A glutamate, carrying its negative charge on a helix between hydrophobic side chains and an exposed strand, was the most distinctive residue of this site on a bacterial thioesterase. The work began from a 69-residue minibinder. All structures and changes in binding described here were computed, and none was checked by measurement.

Target sequence: MEIRPGATAEVALTVTPDRTADVLGNRGVTVLATPFLVGLLEQAAGALIHPHLPPGASTVGTMVEMRHLAPTPVGMTVRARATLLETDGRRYLFAVEAWDEREKVAEGRHERFVIPSLAKFLERATQKIGAAAPPHPPPVRPGPAPREAH

Starting binder: METEIRIQLYPVNDDDDGSFVAKATVIRKDDDGETESDATIRQSPDDGSDAELFAAFQQAKAFLLKFPF

Folding the sequences together gives this model.
Amino acid sequence: MEIRPGATAEVALTVTPDRTADVLGNRGVTVLATPFLVGLLEQAAGALIHPHLPPGASTVGTMVEMRHLAPTPVGMTVRARATLLETDGRRYLFAVEAWDEREKVAEGRHERFVIPSLAKFLERATQKIGAAAPPHPPPVRPGPAPREAH
Amino acid sequence: METEIRIQLYPVNDDDDGSFVAKATVIRKDDDGETESDATIRQSPDDGSDAELFAAFQQAKAFLLKFPF
Repeated sequence: MEIRPGATAEVALTVTPDRTADVLGNRGVTVLATPFLVGLLEQAAGALIHPHLPPGASTVGTMVEMRHLAPTPVGMTVRARATLLETDGRRYLFAVEAWDEREKVAEGRHERFVIPSLAKFLERATQKIGAAAPPHPPPVRPGPAPREAH
Repeated sequence: METEIRIQLYPVNDDDDGSFVAKATVIRKDDDGETESDATIRQSPDDGSDAELFAAFQQAKAFLLKFPF
């Protein structure tokens, strides 16, 4: 019932044009963007531990160390694997890695912490709506977002 | 080109108030050499430390959008 160090999970992503560096402002670079690869590694770690959480619990990331080693063009599939290295039941440390169809494209470590009550976490996050107006972004409205990264 | 990424949370050393920082570091190596870029986000806790951890980590991750590949 309890997961142990050495347990693994894998998730996959087929690279589409909307997940490339081109979309994130590096024009013409039609390969998987680094931020989306980081997200895939997080998904692998989450997939490993989510089935073992009590009802109503979740996790959040607290650390990523990784290297993006090689580009993956549109049309290829990337597979990410998380391997549990250690845990005390609240903190989970993973080795993370990814491959495309030709080679390894990422390696590193990732850490997640258990949130005991997702509902309470979400309640606090939404209290900002009622408490004070957040600073407005520059006059540009959401929807047509600027292409520049900040 | 190779990109190394580190995002980590640290307690602030003078942290009687429970403050912490999220630090994002990106190192990129290309034909011209190696560059390092950093961002630091400081959070002061309210009374919900899980939400503050999440917010700090997400803000640090947003820094990665400047390094698409």

Edits were made to the binder, each time on the parent sequence, meaning the best design up to that point.

The first variant carried F69Y. F69, the binder's last residue, lay among target V29, V31, H68, A70 and P71, with a backbone hydrogen bond to N26. With the parent sequence as the baseline, the edit raised predicted affinity, and it was kept. The binder moved, and Y69 held the same contacts except for A70. The added hydroxyl found no steady partner, so the contacts did not explain the gain.

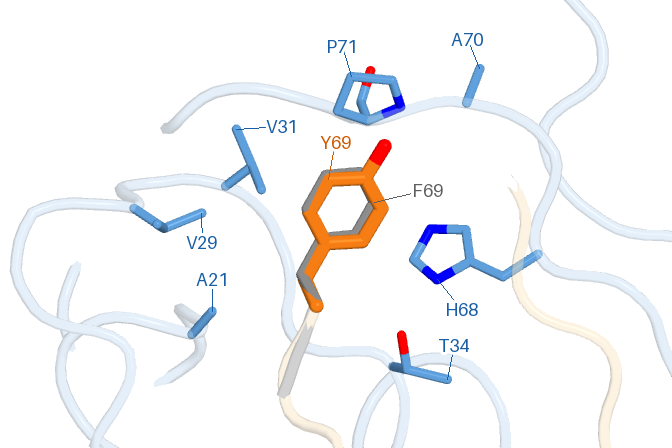
F69Y near target V29, V31, H68 and P71, with the old side chain gray, the new one orange and target residues blue. Throughout, dashed lines are the polar contacts of just the one model drawn; some don't hold up in repeat predictions, and the text doesn't count them.

L64I changed a helix residue that rested against target P35 and V38. In the modelled complex, this variant bound about as favorably as the parent sequence, which was retained. I64 reached the same residues, while a small rearrangement brought binder I7 against target V64 and took I5 off target M66. This greasy patch apparently accepted either isomer.

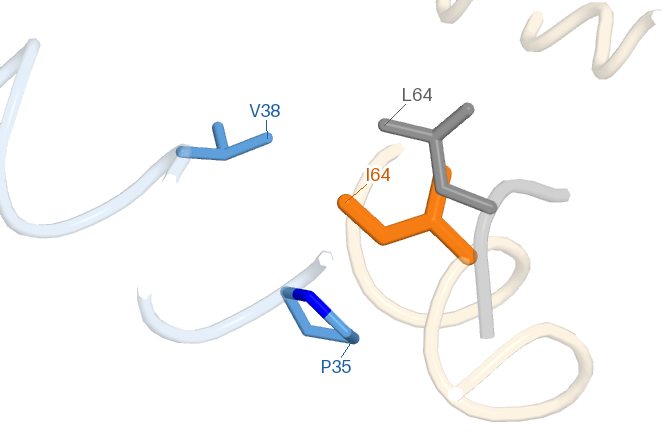
L64I beside target P35 and V38.

F20Y altered the binder's second strand, where F20 had no lasting contact with the target. My read of the prediction was no real difference, and the edit was dropped. The binder's position changed, but Y20 also stayed out of the interface, which probably left its hydroxyl little to contribute.

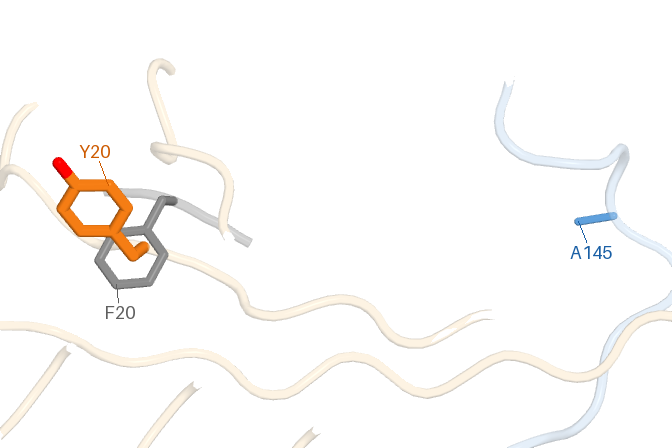
F20Y with target A145.

I7E and D47L came together. I7, in the first strand, shared a backbone hydrogen bond with target V64, and D47, in a loop, formed a salt bridge with target R124. The pair was predicted to weaken binding greatly and was discarded. No reliable complex emerged, so there were no new contacts to read. A charge near the target's hydrophobic strand residues could have been costly, as could the removal of an arginine's partner, but the two were not separated.

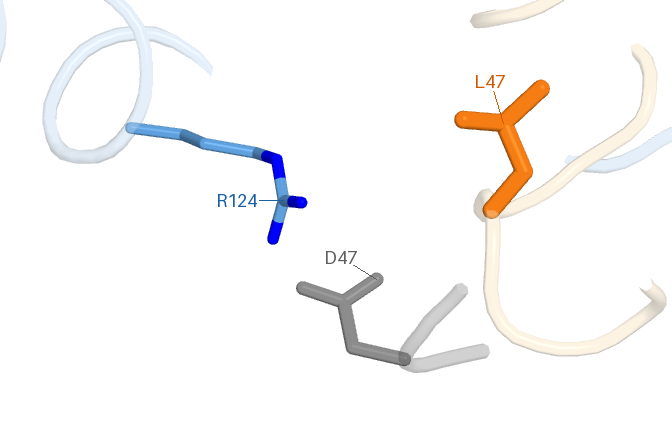
D47L near target R124, with the variant laid onto the parent's pose.

L9A and F57T both shrank large side chains. L9, in the first strand, lay against target T62, and F57, on the helix, covered target G61, T62 and M63. The computed affinity trailed that of the parent sequence, and neither edit was kept. In the repositioned complex, A9 made a backbone hydrogen bond with T62, while T57 touched only G61 and hydrogen-bonded to its backbone. The new bonds probably could not repay the lost nonpolar surface.

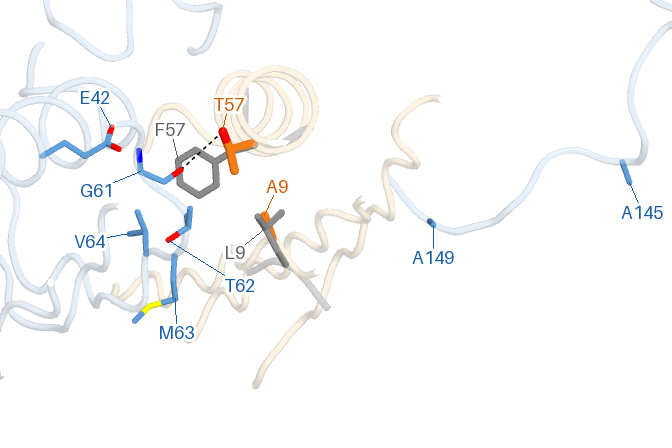
F57T and L9A with target E42, G61, T62, M63 and V64.

P68V replaced a proline near the binder's C-terminus that nestled among target A21, L24 and N26 and shared a backbone hydrogen bond with T34. Against the parent sequence, it lowered predicted affinity sharply and was rejected. The variant could not be placed on the target with any certainty. Valine is also small and nonpolar, so the likely loss was proline's ring, which both fills space and restrains the backbone.

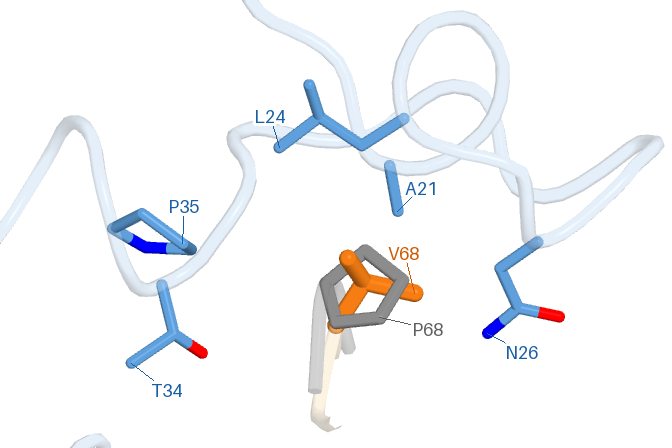
P68V among target A21, L24, N26, T34 and P35.

F20V and L53I paired a position away from the interface with a helix residue that leaned on target T62. In the modelled complex, this variant bound more favorably, and it became the parent sequence, with Y69 still in place. The binder settled differently, with V20 out of contact and I53 only grazing target V60 and T62. No stronger contact at either position accounted for the gain. An effect on the binder's own packing was possible, and neither edit could be credited alone.

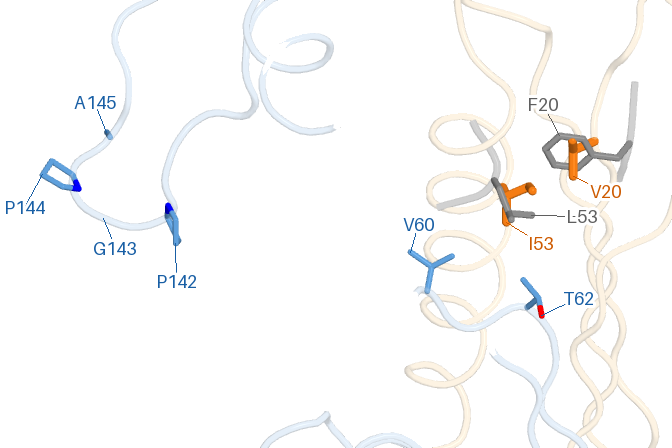
L53I and F20V with target V60, T62 and P142 to A145.

E2S and L65A acted at opposite ends of the chain. E2 lay against target R67 and L69 and formed a salt bridge with the arginine, while L65, on the helix, met target P35. I read the prediction as a loss in affinity, and the parent sequence stayed. As the binder moved, S2 merely brushed target H68 and L69, and A65 brushed L24 and P35, although Y69 regained target A70. The missing charge pair, the thinner hydrophobic contact or both could have been responsible.

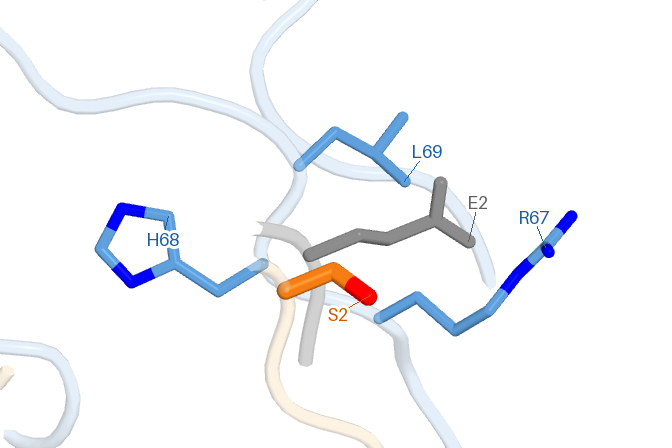
E2S beside target R67, H68 and L69.

L64I returned alongside P68Q. L64 sat against target P35 and V38, and P68 occupied its niche by target A21, L24, N26 and T34. Together the edits weakened predicted binding severely and were set aside. The model gave no trustworthy arrangement of the two chains. Since L64I alone had been neutral on an earlier parent, suspicion fell on glutamine, a flexible polar residue in place of the rigid ring.

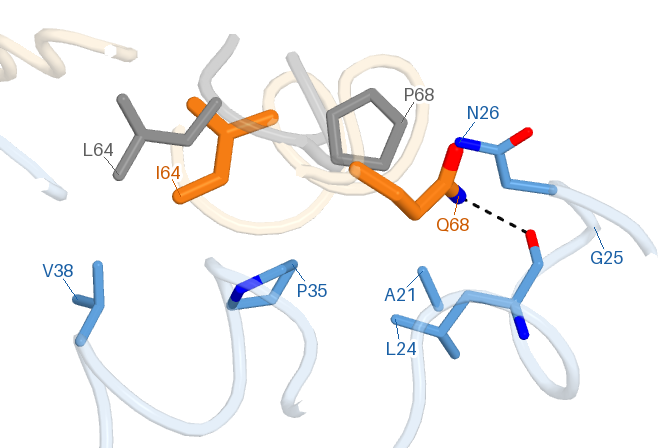
P68Q and L64I with target A21, L24, N26, P35 and V38.

T3I and D47E changed two loop residues. T3 had a backbone hydrogen bond with target H68, and D47 lay against target R124 in a salt bridge. The expected affinity roughly equalled that of the parent sequence, so nothing was carried forward. I3 kept the bond, which needs no particular side chain, while E47 only skimmed target R124 and K128. Binder I5 and I7 picked up target T34 and V64, respectively. The salt bridge seemed dispensable, unless these gains masked its loss.

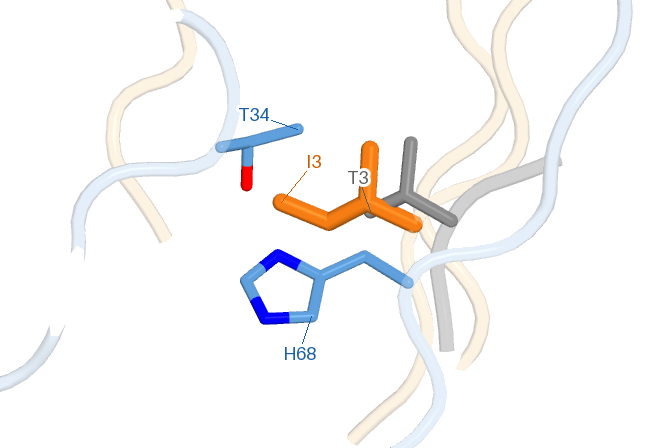
T3I near target T34 and H68.

I5T was then combined with D47E. I5, in the first strand, met target M66 through both its side chain and a backbone hydrogen bond, and D47 was paired with target R124. Relative to the parent sequence, the edits lowered predicted affinity and were not kept. T5 preserved the bond but lost the side-chain contact, and E47 traded the salt bridge for a backbone hydrogen bond to R124. Binder I7 gained target V64, but E4 came close to the like-charged target E65. With D47E tolerated in the previous variant, the smaller, more polar threonine was the likelier cause.

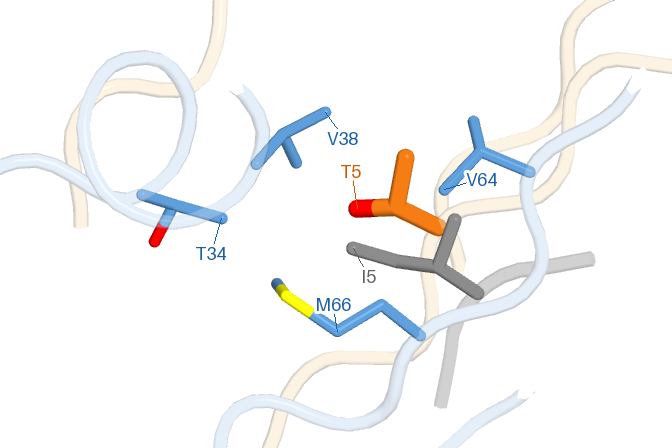
I5T with target T34, V38, V64 and M66.

Q8F and D46Y introduced two aromatic rings. Q8, in the first strand, touched target M63, and the loop residue D46 had a salt bridge with target R124. The modelled variant bound about as favorably as the parent sequence, which remained in place. F8 spread across target M63 and E65, Y46 made no lasting contact, and binder R6 lost its salt bridge with E65. The extra ring contact may have offset the lost charge pairs, or none may have mattered much.

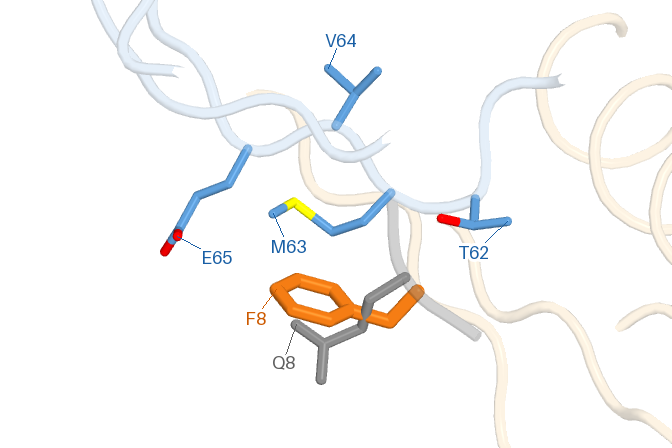
Q8F over target T62, M63, V64 and E65.

I53L and F57V both lay on the helix, where I53 grazed target V60 and T62 and F57 covered target G61, T62 and M63. My read of the prediction was a large loss in affinity, and the variant was dropped. L53 left the interface and V57 reached only T62. The binder shifted, bringing F54 against target T62 and F113 and loosening K61 from target E42. Reverting position 53 may have contributed, but as with F57T, a short side chain probably left the flat surface at the glycine poorly covered.

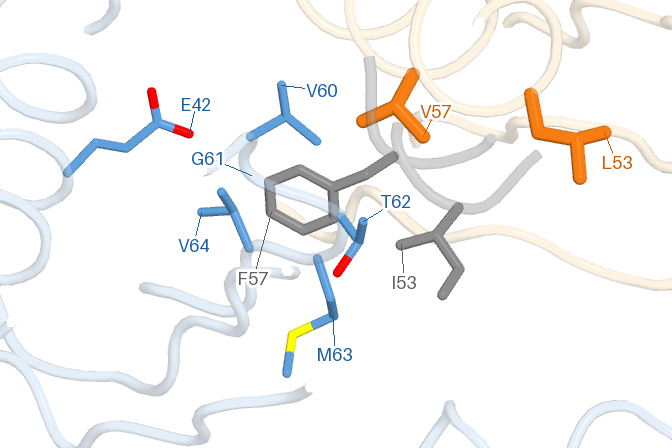
F57V and I53L with target E42 and V60 to V64.

F57Y and K61Q followed. F57 lay across target G61 to M63, and K61, one helical turn along, rested against target E42 in a salt bridge. The pair left predicted binding essentially as it was and was not adopted. Y57 kept the ring's contacts and added both contact and a hydrogen bond with E42, while Q61 held that glutamate by a hydrogen bond only. Binder I7 gained target V64, and L64 lost target P35. A gain from tyrosine could have been cancelled by the missing positive charge.

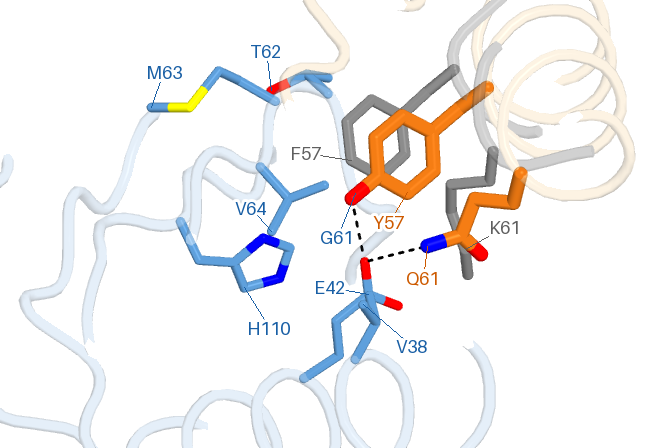
F57Y and K61Q with target V38, E42, G61, T62 and M63.

P68D and Y69F changed the last two residues. P68 sat among target A21, L24 and N26 and bonded to the T34 backbone, while Y69 touched target V31, H68 and P71 and bonded through its backbone to N26. The computed affinity fell far behind that of the parent sequence, and both edits were discarded. No dependable complex was found. Phenylalanine had been accommodated in the starting design, so the loss of proline was again the likelier cause, perhaps worsened by placing a charge in a largely nonpolar niche.

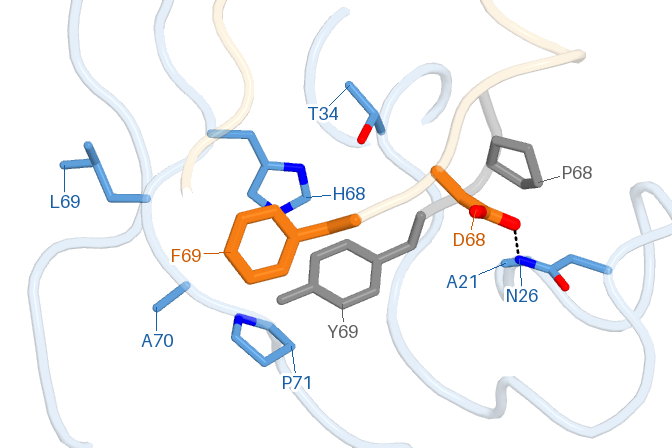
Y69F and P68D with target A21, N26, T34, H68 and P71.

P11V was paired with F57Y. P11, in the first strand, had no regular contact with the target, and F57 covered target G61 to M63. With the parent sequence as the baseline, the edits raised predicted affinity greatly, and this variant became the new parent. V11 formed a backbone hydrogen bond with target T62, and Y57 again bonded to target E42, this time with K61 still present.

The binder's strand also slid by two residues along the target's strand. I5 replaced T3 as the backbone partner of target H68, I7 paired with target M66 and L9 with target V64, and E4 took over from E2 at target R67 and L69. Proline has no amide hydrogen to donate, so removing it plausibly let the strand pair further along. Neither edit was tried alone, and their shares of the gain remained unknown.

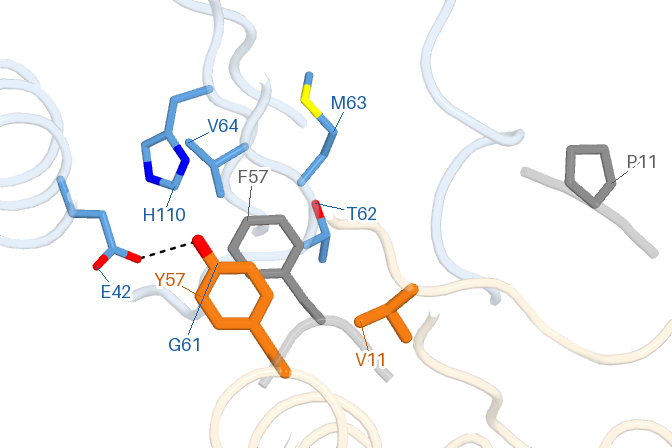
F57Y and P11V with target E42 and G61 to V64.

E52D and F54Y were both helix edits. E52 had no settled contact with the target, and F54 lay against target V60 and F121. In the modelled complex, the variant bound about as favorably as the parent sequence and did not replace it. D52 just reached target K128, and Y54 kept both hydrophobic neighbors. Binder D50 lost a salt bridge with target R90, and Y69 lost target A70. The ring seemed to serve here with or without a hydroxyl.

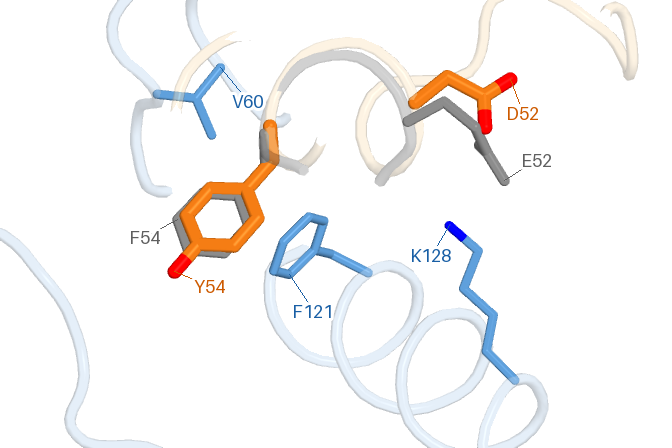
F54Y and E52D with target V60, F121 and K128.

The best design overall carried P11V, F20V, L53I, F57Y and F69Y. It was predicted to bind far better than the starting binder, and its interface was modelled with confidence.

Final binder: METEIRIQLYVVNDDDDGSVVAKATVIRKDDDGETESDATIRQSPDDGSDAEIFAAYQQAKAFLLKFPY

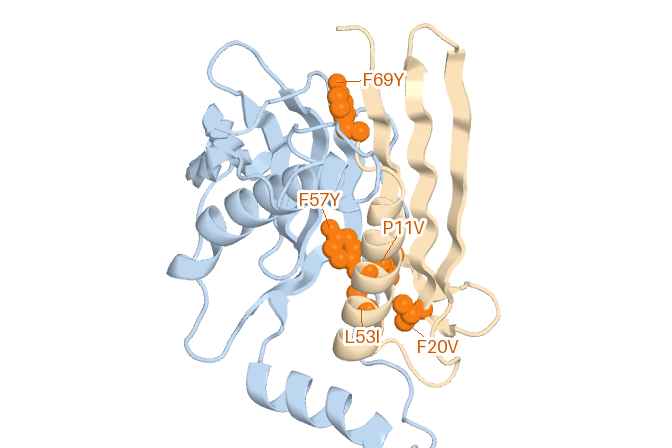
The final complex, with the target pale blue, the binder pale orange and side chains that differ from the start as orange spheres.

The predictions favored a binder strand paired backbone to backbone with target T62, V64, M66 and H68, through V11, L9, I7 and I5, with nonpolar side chains at these positions and no proline to interrupt the pairing. On the helix, they favored a large aromatic at position 57 over target G61 to M63, with tyrosine there and lysine at 61 both engaging target E42. An aromatic at 54 suited target V60 and F121, and leucine at 65 suited target L24 and P35. At the C-terminus, they favored proline at 68 by target A21, L24, N26 and T34, followed by tyrosine against target V31, H68 and P71.

The clearest thing to avoid was replacing P68, since every variant that did so lost a credible complex. Short side chains at 57 and polar ones at 5 or 7 were also disfavored, although that evidence came from paired edits. Outlying salt bridges to target R90 and R124 could be lost at little predicted cost and appeared to matter less than the strand, the aromatic cover and the C-terminal proline.